A tryptophan on a loop of the target is the most distinctive residue of this site, with both antibody chains gathered around it. The target is TnpB, a bacterial accessory protein of the IS66 insertion sequence family, and the binder is an antibody Fv.

Target sequence: MFNFSSSLRIYLCVDPTDMRKAFNGLYAIAKHQLDLNPMDGSLFLFANRRRDRVKLLYWDGTGFWVLAMRLEKGTFWWPGRTEANHTKWS

Starting design: VH: EVQLQQSGTVLARPGASVKMSCEASGYTSILAYAHWVKQRPGQGLEWIGAIFPVTGTTSYIQKFKGKAKLTAVTSTTSVYMELSSLTNEDSAVYYCTLGGLTGQIDYWGQGTLVTVSA VL: EIVLTQSPVTLSVTPGDSVSLSCRASRDISYKLHWFQQTSHESPRLLIKYVDTLESGIPSRFSGSGSGTDFTLSINSVETEDFGMYFCQQNDDMTATFGGGTKLEIK

The two are predicted to dock like this:
Amino acid sequence: MFNFSSSLRIYLCVDPTDMRKAFNGLYAIAKHQLDLNPMDGSLFLFANRRRDRVKLLYWDGTGFWVLAMRLEKGTFWWPGRTEANHTKWS
Amino acid sequence: EVQLQQSGTVLARPGASVKMSCEASGYTSILAYAHWVKQRPGQGLEWIGAIFPVTGTTSYIQKFKGKAKLTAVTSTTSVYMELSSLTNEDSAVYYCTLGGLTGQIDYWGQGTLVTVSA
Amino acid sequence: EIVLTQSPVTLSVTPGDSVSLSCRASRDISYKLHWFQQTSHESPRLLIKYVDTLESGIPSRFSGSGSGTDFTLSINSVETEDFGMYFCQQNDDMTATFGGGTKLEIK
């Protein structure tokens, strides 16, 4: 079972992400689009436009993990649109 | 075992505000939505809104925008709802609920009774 | 905003009867409809998620069907513990609105 620290920072990328992206692609989004540090132990969440697939990017101090999940039913509630420019960053 | 412990009964006057709390225990994922649901005596269930505690992002039904305000403190696994400008129509039981990232409601608190009277 | 209309408002039956409860959505919500039960003054509990998937521990006499805008909860051979309120609920639109409820009561 994956156990994350209670002090874990989590960031959601509001804009849809191409689910073909993996380690380097997701790193580039976190670093260059979100202007965040992909290697500071934060968890980064990315979803496709249909909101039925998610990938997580996580640096554990030694390497990157990419965890992928496909919903068999339902879609993710993804934070978004209103005054929600802040959800990109936190 | 997941438990949602809600704050106690509130007696308030019209025009006042009330802030109630909900504390989760036994829930190990920080990736969850907390939802609040209103039920007046003898009436059905009304969804108020939800908060994603990790980011503080909220979603409300239009009726409750400006009436309800949801906040969260992830370090204590607590979520809060504040109701403002109370009227008799706000007298109800308010349930705190939890569910995963699909917005499914899985767990319910015991409810907080709010009574608004002059 | 999505409105769910439940019918009938009240259903009076004798234990052993089979019943169907209706839920109609104001627009297509695909399969994103769920059913809750509330007995007495206790908190509601989830019976069925995504139209037809029973929650763990829910008796097989409960079943669900439908899609799009029209959904049905069926109870085959009602038992005394089944009397109470039944609510449908949707989660398609970043909202989790409920129907008005159907009261299942003993005749």

HC and LC mark the binder's heavy and light chains, each numbered sequentially, and residues without either mark belong to the target. All structures and outcomes here come from computation, not experiment.

That tryptophan is W77. HC Y33, H35 and W47 and LC N91 and M94 surround it, while HC L101 and T102 hydrogen bond to it through their backbones. To one side, LC loops meet K73, G74 and T75. To the other, HC loops reach the hydrophobic strand residues I10, L12 and L45.

If F to W at HC position 52 and D to E at LC position 52 were adopted, would they be worth keeping?

Prediction: Not especially; binding barely changes. The larger ring keeps L12 and also reaches L45 and W78, but the longer acid loses the salt bridge to K73. A gain and a loss may cancel. The starting design stays.

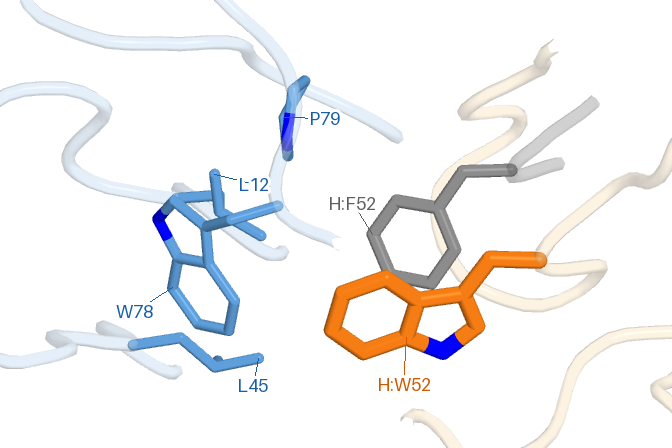
F to W at HC position 52 near L12, L45 and W78, with the old side chain gray, the new one orange and target residues blue. In every panel, a dashed line is a polar contact in that particular model; the text follows the consensus of the predictions, so the two can differ.

Suppose Y to A at HC position 33 and Y to K at LC position 50 were present. Would this become a poorer binder?

Prediction: Yes, a far poorer one. HC Y33 lies against W77 and hydrogen bonds to its backbone, while LC Y50 covers K73 and G74. The variant has no reliable modelled placement. Alanine lacks both ring and hydroxyl, and lysine might repel K73, so either change could be responsible.

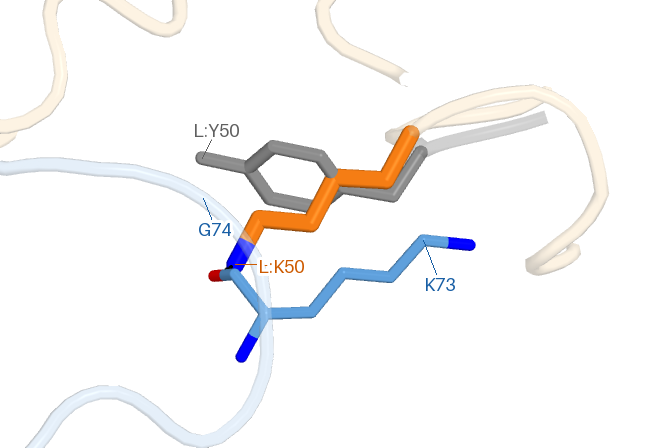
Y to K at LC position 50, with K73 and G74.

How does the variant with T to L at HC position 55 and T to I at LC position 95 stack up against the best design so far?

Prediction: Ahead of it. HC T55 only grazes L12 and P79, whereas leucine settles against L12, T87 and W89, though HC F52 loosens its hold on L12. LC position 95 merely skims W77 either way. Covering a hydrophobic patch with leucine is the likelier explanation, but the changes are not separated. Both carry forward.

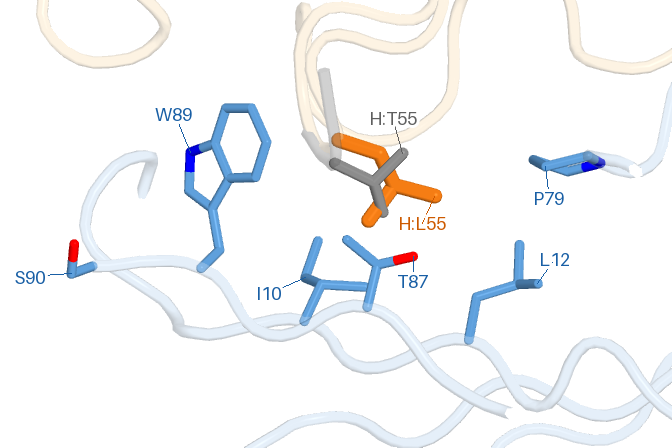
T to L at HC position 55, with L12, P79, T87 and W89.

Would one anticipate the variant with F to D at HC position 52 and N to G at LC position 91 to bind less well than the best design so far?

Prediction: Yes, much weaker binding is anticipated, and the model cannot place the binder with confidence. HC F52 now just brushes L12, but an acid probably suits that nonpolar neighbourhood badly. LC N91 rests against W77 and hydrogen bonds to it through the backbone, and glycine would remove the side chain's support.

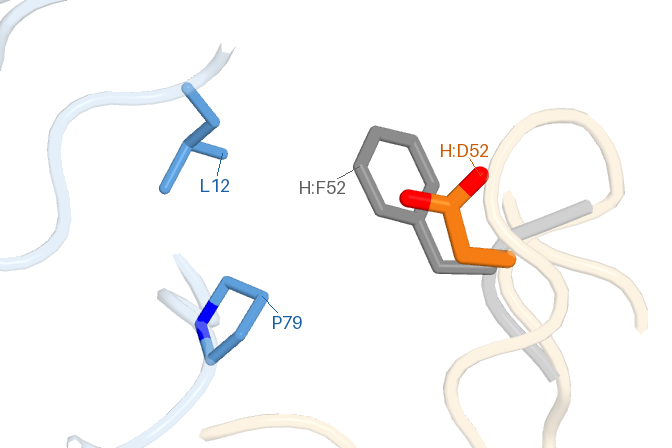
F to D at HC position 52, overlaid on the earlier design's pose, with L12 and P79.

Does the variant with G to R at HC position 103 and K to Y at LC position 32 bind more or less avidly than the best design so far?

Prediction: Far less avidly. HC G103 sits at the edge of W77, and LC K32 lies along G74 and T75, hydrogen bonding to the latter. No dependable pose emerges. Arginine may crowd the space around the tryptophan, and a rigid tyrosine may be unable to follow lysine's path.

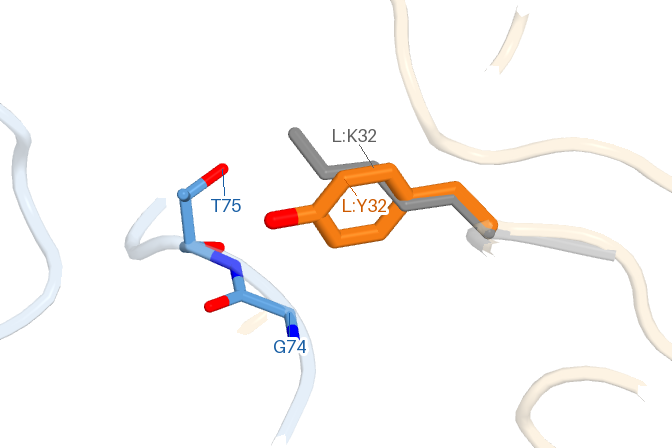
K to Y at LC position 32, overlaid on the earlier design's pose, with G74 and T75.

Would V to A at HC position 54 and T to V at HC position 57 be worth keeping for binding?

Prediction: Yes, binding improves with them. Alanine gives up most of the old contact with I10 and a backbone hydrogen bond to W89, but HC L55 now reaches I10. At position 57, threonine hardly meets P79, while valine nestles against P79 and A84. Trading a hydroxyl for a methyl plausibly suits those nonpolar partners. The pair joins the best design so far.

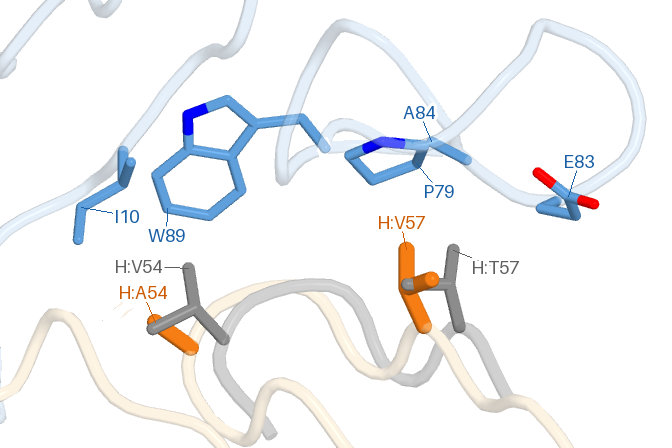
V to A at HC position 54 and T to V at HC position 57, with I10, P79, A84 and W89.

Suppose L to R at HC position 31 and L to P at HC position 101 were introduced. Would binding suffer?

Prediction: Yes, greatly. HC L31 sits loosely over I10, L43, L45 and L56, while arginine leaves that patch and only grazes F4. HC I30 also loses I10, and LC K32 loses G74. Proline keeps the contact with F76 and the backbone hydrogen bond to W77. Suspicion falls on the charge beside a hydrophobic surface, though proline could strain its loop.

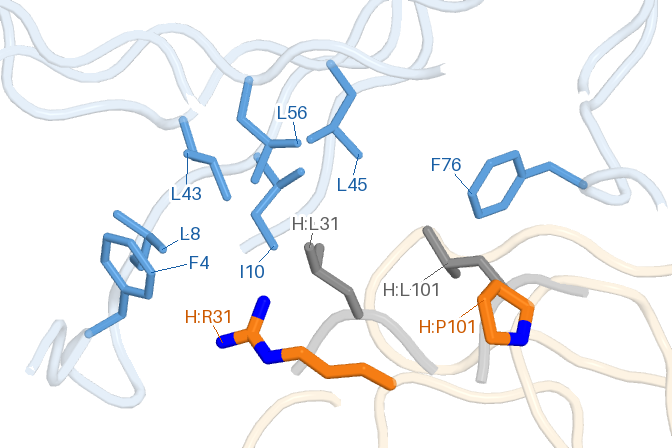
L to R at HC position 31 and L to P at HC position 101, with F4, I10, L43, L45 and F76.

Where does the variant with Y to E at LC position 50 and N to Y at LC position 91 stand against the best design so far?

Prediction: Far behind it. Glutamate still meets K73 but no longer covers G74, and LC T53 loses its hydrogen bond to K73. Tyrosine at position 91 keeps the backbone hydrogen bond to W77 without fitting against it as asparagine does. An acid beside a lysine sounds attractive, yet no new salt bridge appears.

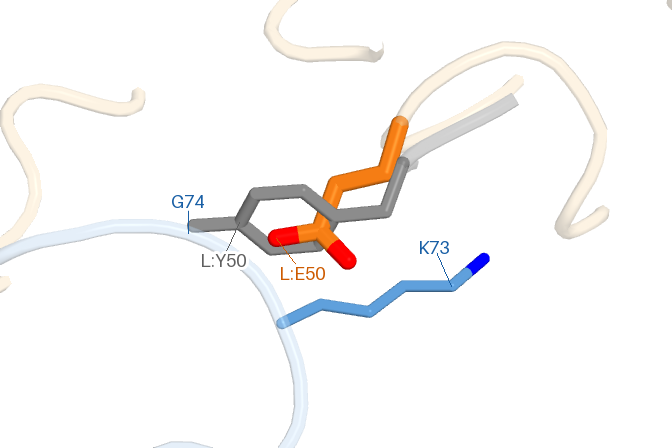
Y to E at LC position 50, with K73 and G74.

Should one anticipate weaker binding with I to W at HC position 30 and Y to D at LC position 50?

Prediction: Yes, much weaker. Tryptophan exchanges the isoleucine's partners, S6 and I10, for F4 and L8. Aspartate, like glutamate, keeps K73 and loses G74. A flat ring can lie close against a glycine, which may explain why replacements of LC Y50 fare badly, although each comes with another change.

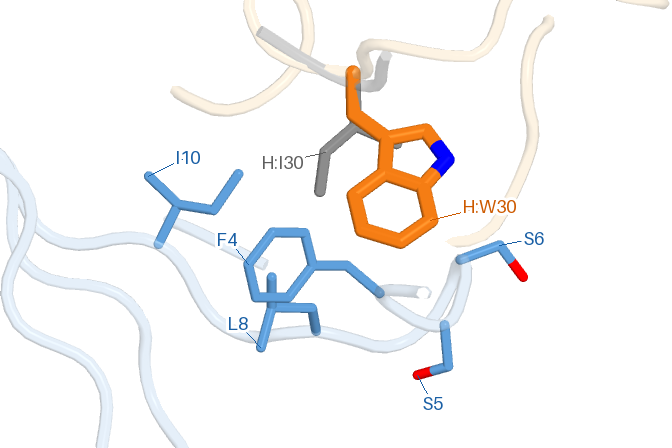
I to W at HC position 30, with F4, S6, L8 and I10.

With D to Y at LC position 93 and M to G at LC position 94, is the target bound more or less avidly?

Prediction: Less avidly. LC D93 forms a salt bridge with R51, which neutral tyrosine cannot replace. LC M94 presses against W77 and W78, whereas glycine scarcely reaches W77. Both losses could contribute.

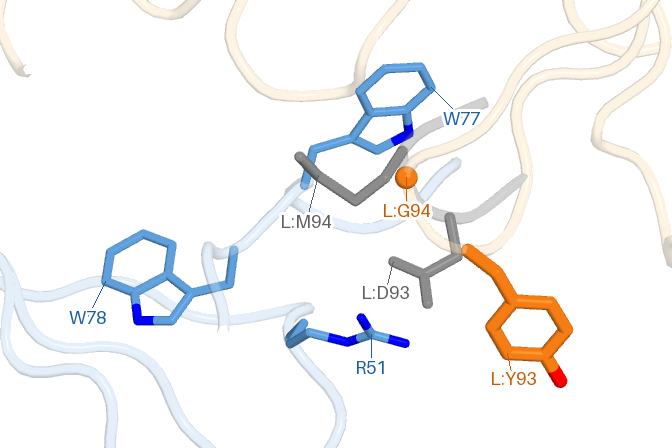
D to Y at LC position 93 and M to G at LC position 94, with R51, W77 and W78.

If G to L at HC position 103 and K to H at LC position 32 were adopted, would they be worth keeping?

Prediction: No, binding declines sharply, and the placement is again uncertain. Leucine adds bulk where glycine borders W77, and histidine may be too short to copy lysine's hydrogen bond to T75. Since these positions change together both times, we cannot tell which is the sensitive one.

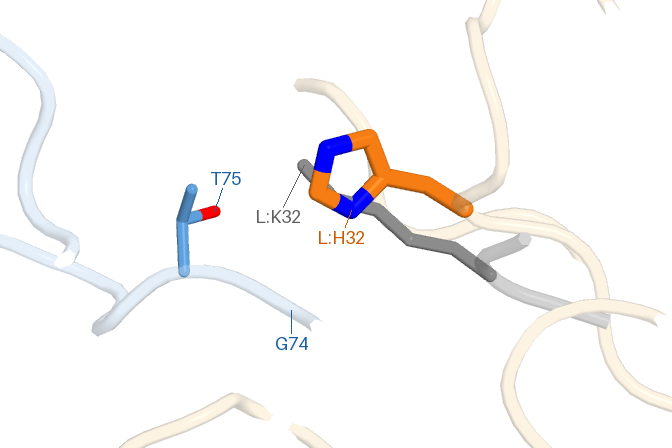
K to H at LC position 32, with G74 and T75.

Suppose Q to T at HC position 104 were present. Would this be a poorer binder?

Prediction: No, about as good as before. Neither side chain makes lasting contact with the target, which probably explains the indifference. HC I30 picks up L8 without evident benefit, and the change is not kept.

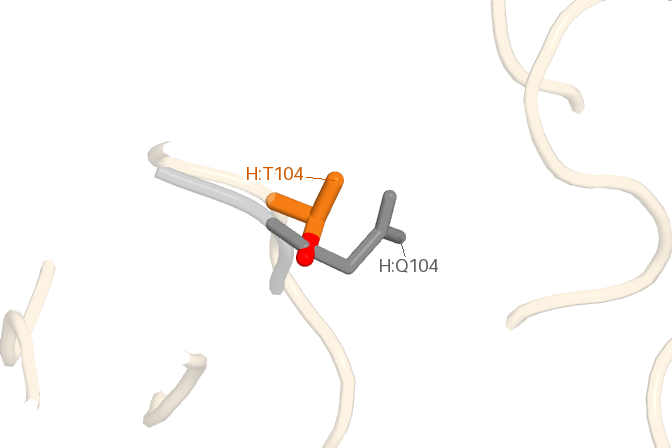
Q to T at HC position 104, with no target residue near enough to draw.

How does the variant with Y to S at HC position 33 and L to F at HC position 55 compare with the best design so far?

Prediction: Far behind it, with no trustworthy pose. Serine retains a hydroxyl but has neither tyrosine's reach to the W77 backbone nor its ring. Phenylalanine may also fit poorly where leucine meets I10 and L12. The parallel with the alanine variant suggests, without proving, that HC Y33 matters.

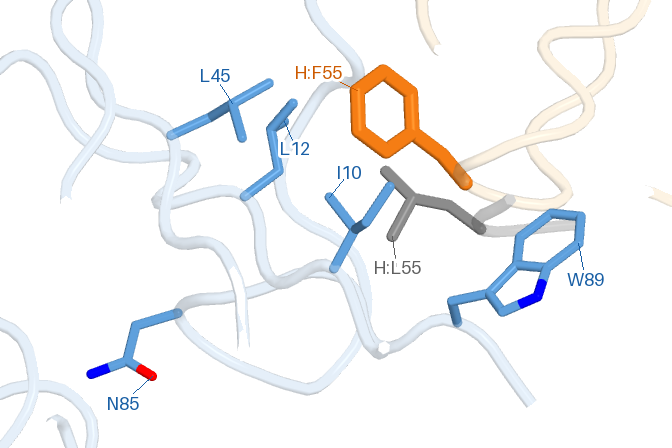
L to F at HC position 55, with I10, L12 and W89.

Would one anticipate the variant with T to N at HC position 102 and M to L at LC position 94 to bind less well?

Prediction: Yes, weaker binding is anticipated. Asparagine keeps L71 but loses T75 and the backbone hydrogen bond to W77, and LC K32 also sits less snugly on T75. Leucine holds W77 but, like glycine, misses W78. Methionine's length may be useful here.

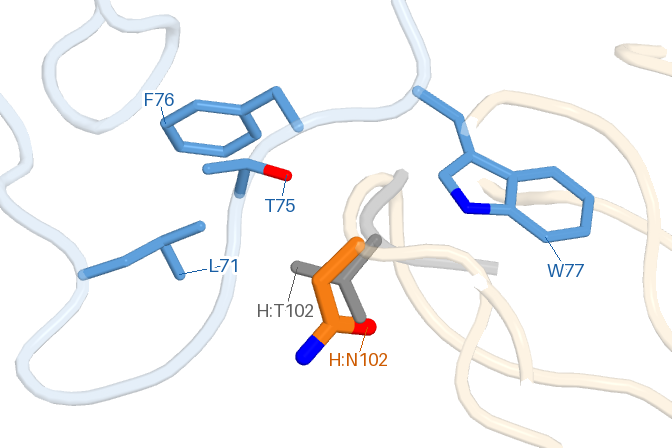
T to N at HC position 102, with L71, T75, F76 and W77.

May I ask whether the variant with Y to D at LC position 31 binds more or less avidly than the best design so far?

Prediction: More avidly. This tyrosine lies against K73 and G74 in the starting design, but by now has no stable contact. Aspartate lightly touches both, and HC I30 gains L8. Such sparse contacts explain little, though a negative charge near K73 may help. This change, tested alone, is carried forward.

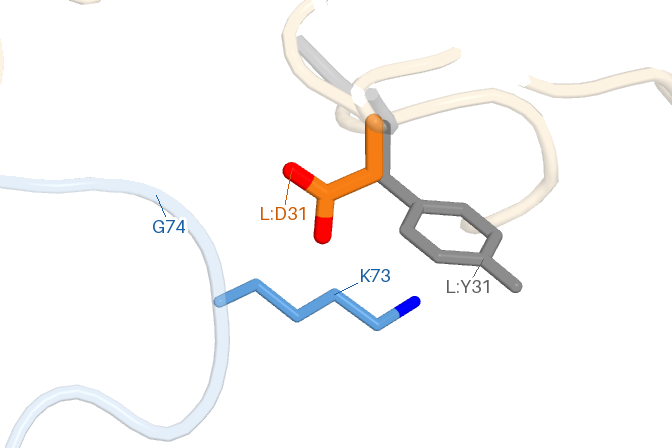
Y to D at LC position 31, with K73 and G74.

Would adopting V to I at HC position 57 and N to Q at LC position 91 pay off?

Prediction: No, binding declines with them. Isoleucine keeps P79 but exchanges E83 and A84 for W89, and HC A54 loses its contact with I10. Glutamine preserves asparagine's interactions with W77. The extra carbon at position 57 may shift the loop, though glutamine cannot be cleared.

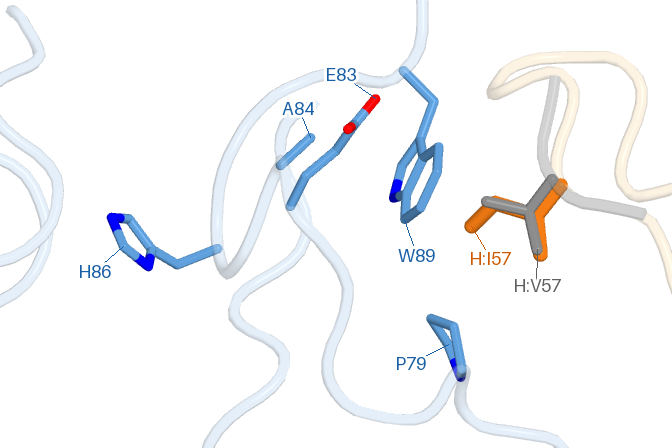
V to I at HC position 57, with P79, E83, A84 and W89.

The best design overall carries V to A at HC position 54, T to L at HC position 55, T to V at HC position 57, Y to D at LC position 31 and T to I at LC position 95. It is predicted to bind far better than the starting design, with a confidently modelled interface.

Final design: VH: EVQLQQSGTVLARPGASVKMSCEASGYTSILAYAHWVKQRPGQGLEWIGAIFPALGVTSYIQKFKGKAKLTAVTSTTSVYMELSSLTNEDSAVYYCTLGGLTGQIDYWGQGTLVTVSA VL: EIVLTQSPVTLSVTPGDSVSLSCRASRDISDKLHWFQQTSHESPRLLIKYVDTLESGIPSRFSGSGSGTDFTLSINSVETEDFGMYFCQQNDDMIATFGGGTKLEIK

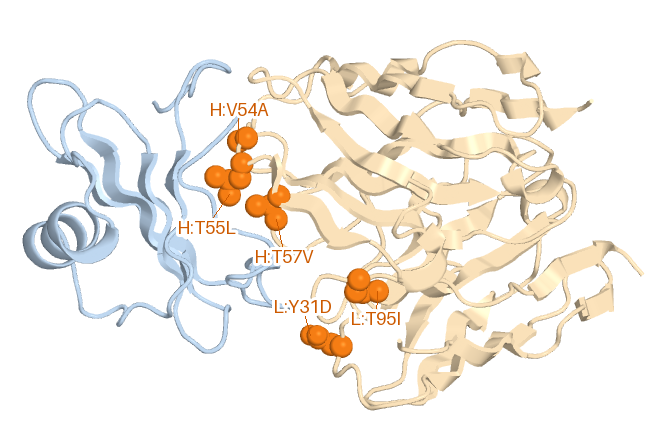
The whole final complex, with the target pale blue, the binder pale orange and side chains that differ from the start as orange spheres.

So what does this target want? The predictions favor an intact pocket for W77, built from HC Y33, H35 and W47 with LC N91 and M94, and backbone hydrogen bonds from HC L101 and T102. Along K73 to T75, they favor a ring at LC 50, lysine at LC 32, aspartate at LC 52 for the salt bridge, threonine at LC 53 and aspartate at LC 31 on the rim. Over the hydrophobic surface, they favor aliphatic side chains of modest size: HC I30, L31 and A54 near I10 and L43, HC L55 against I10, L12 and W89, and HC V57 against P79 and A84.

They disfavor charge at HC 31, HC 52 or LC 50, small residues at HC 33, bulk at HC 103, and replacing LC N91 or M94. Each of those warnings comes from paired changes, so the blame on any single position remains an inference.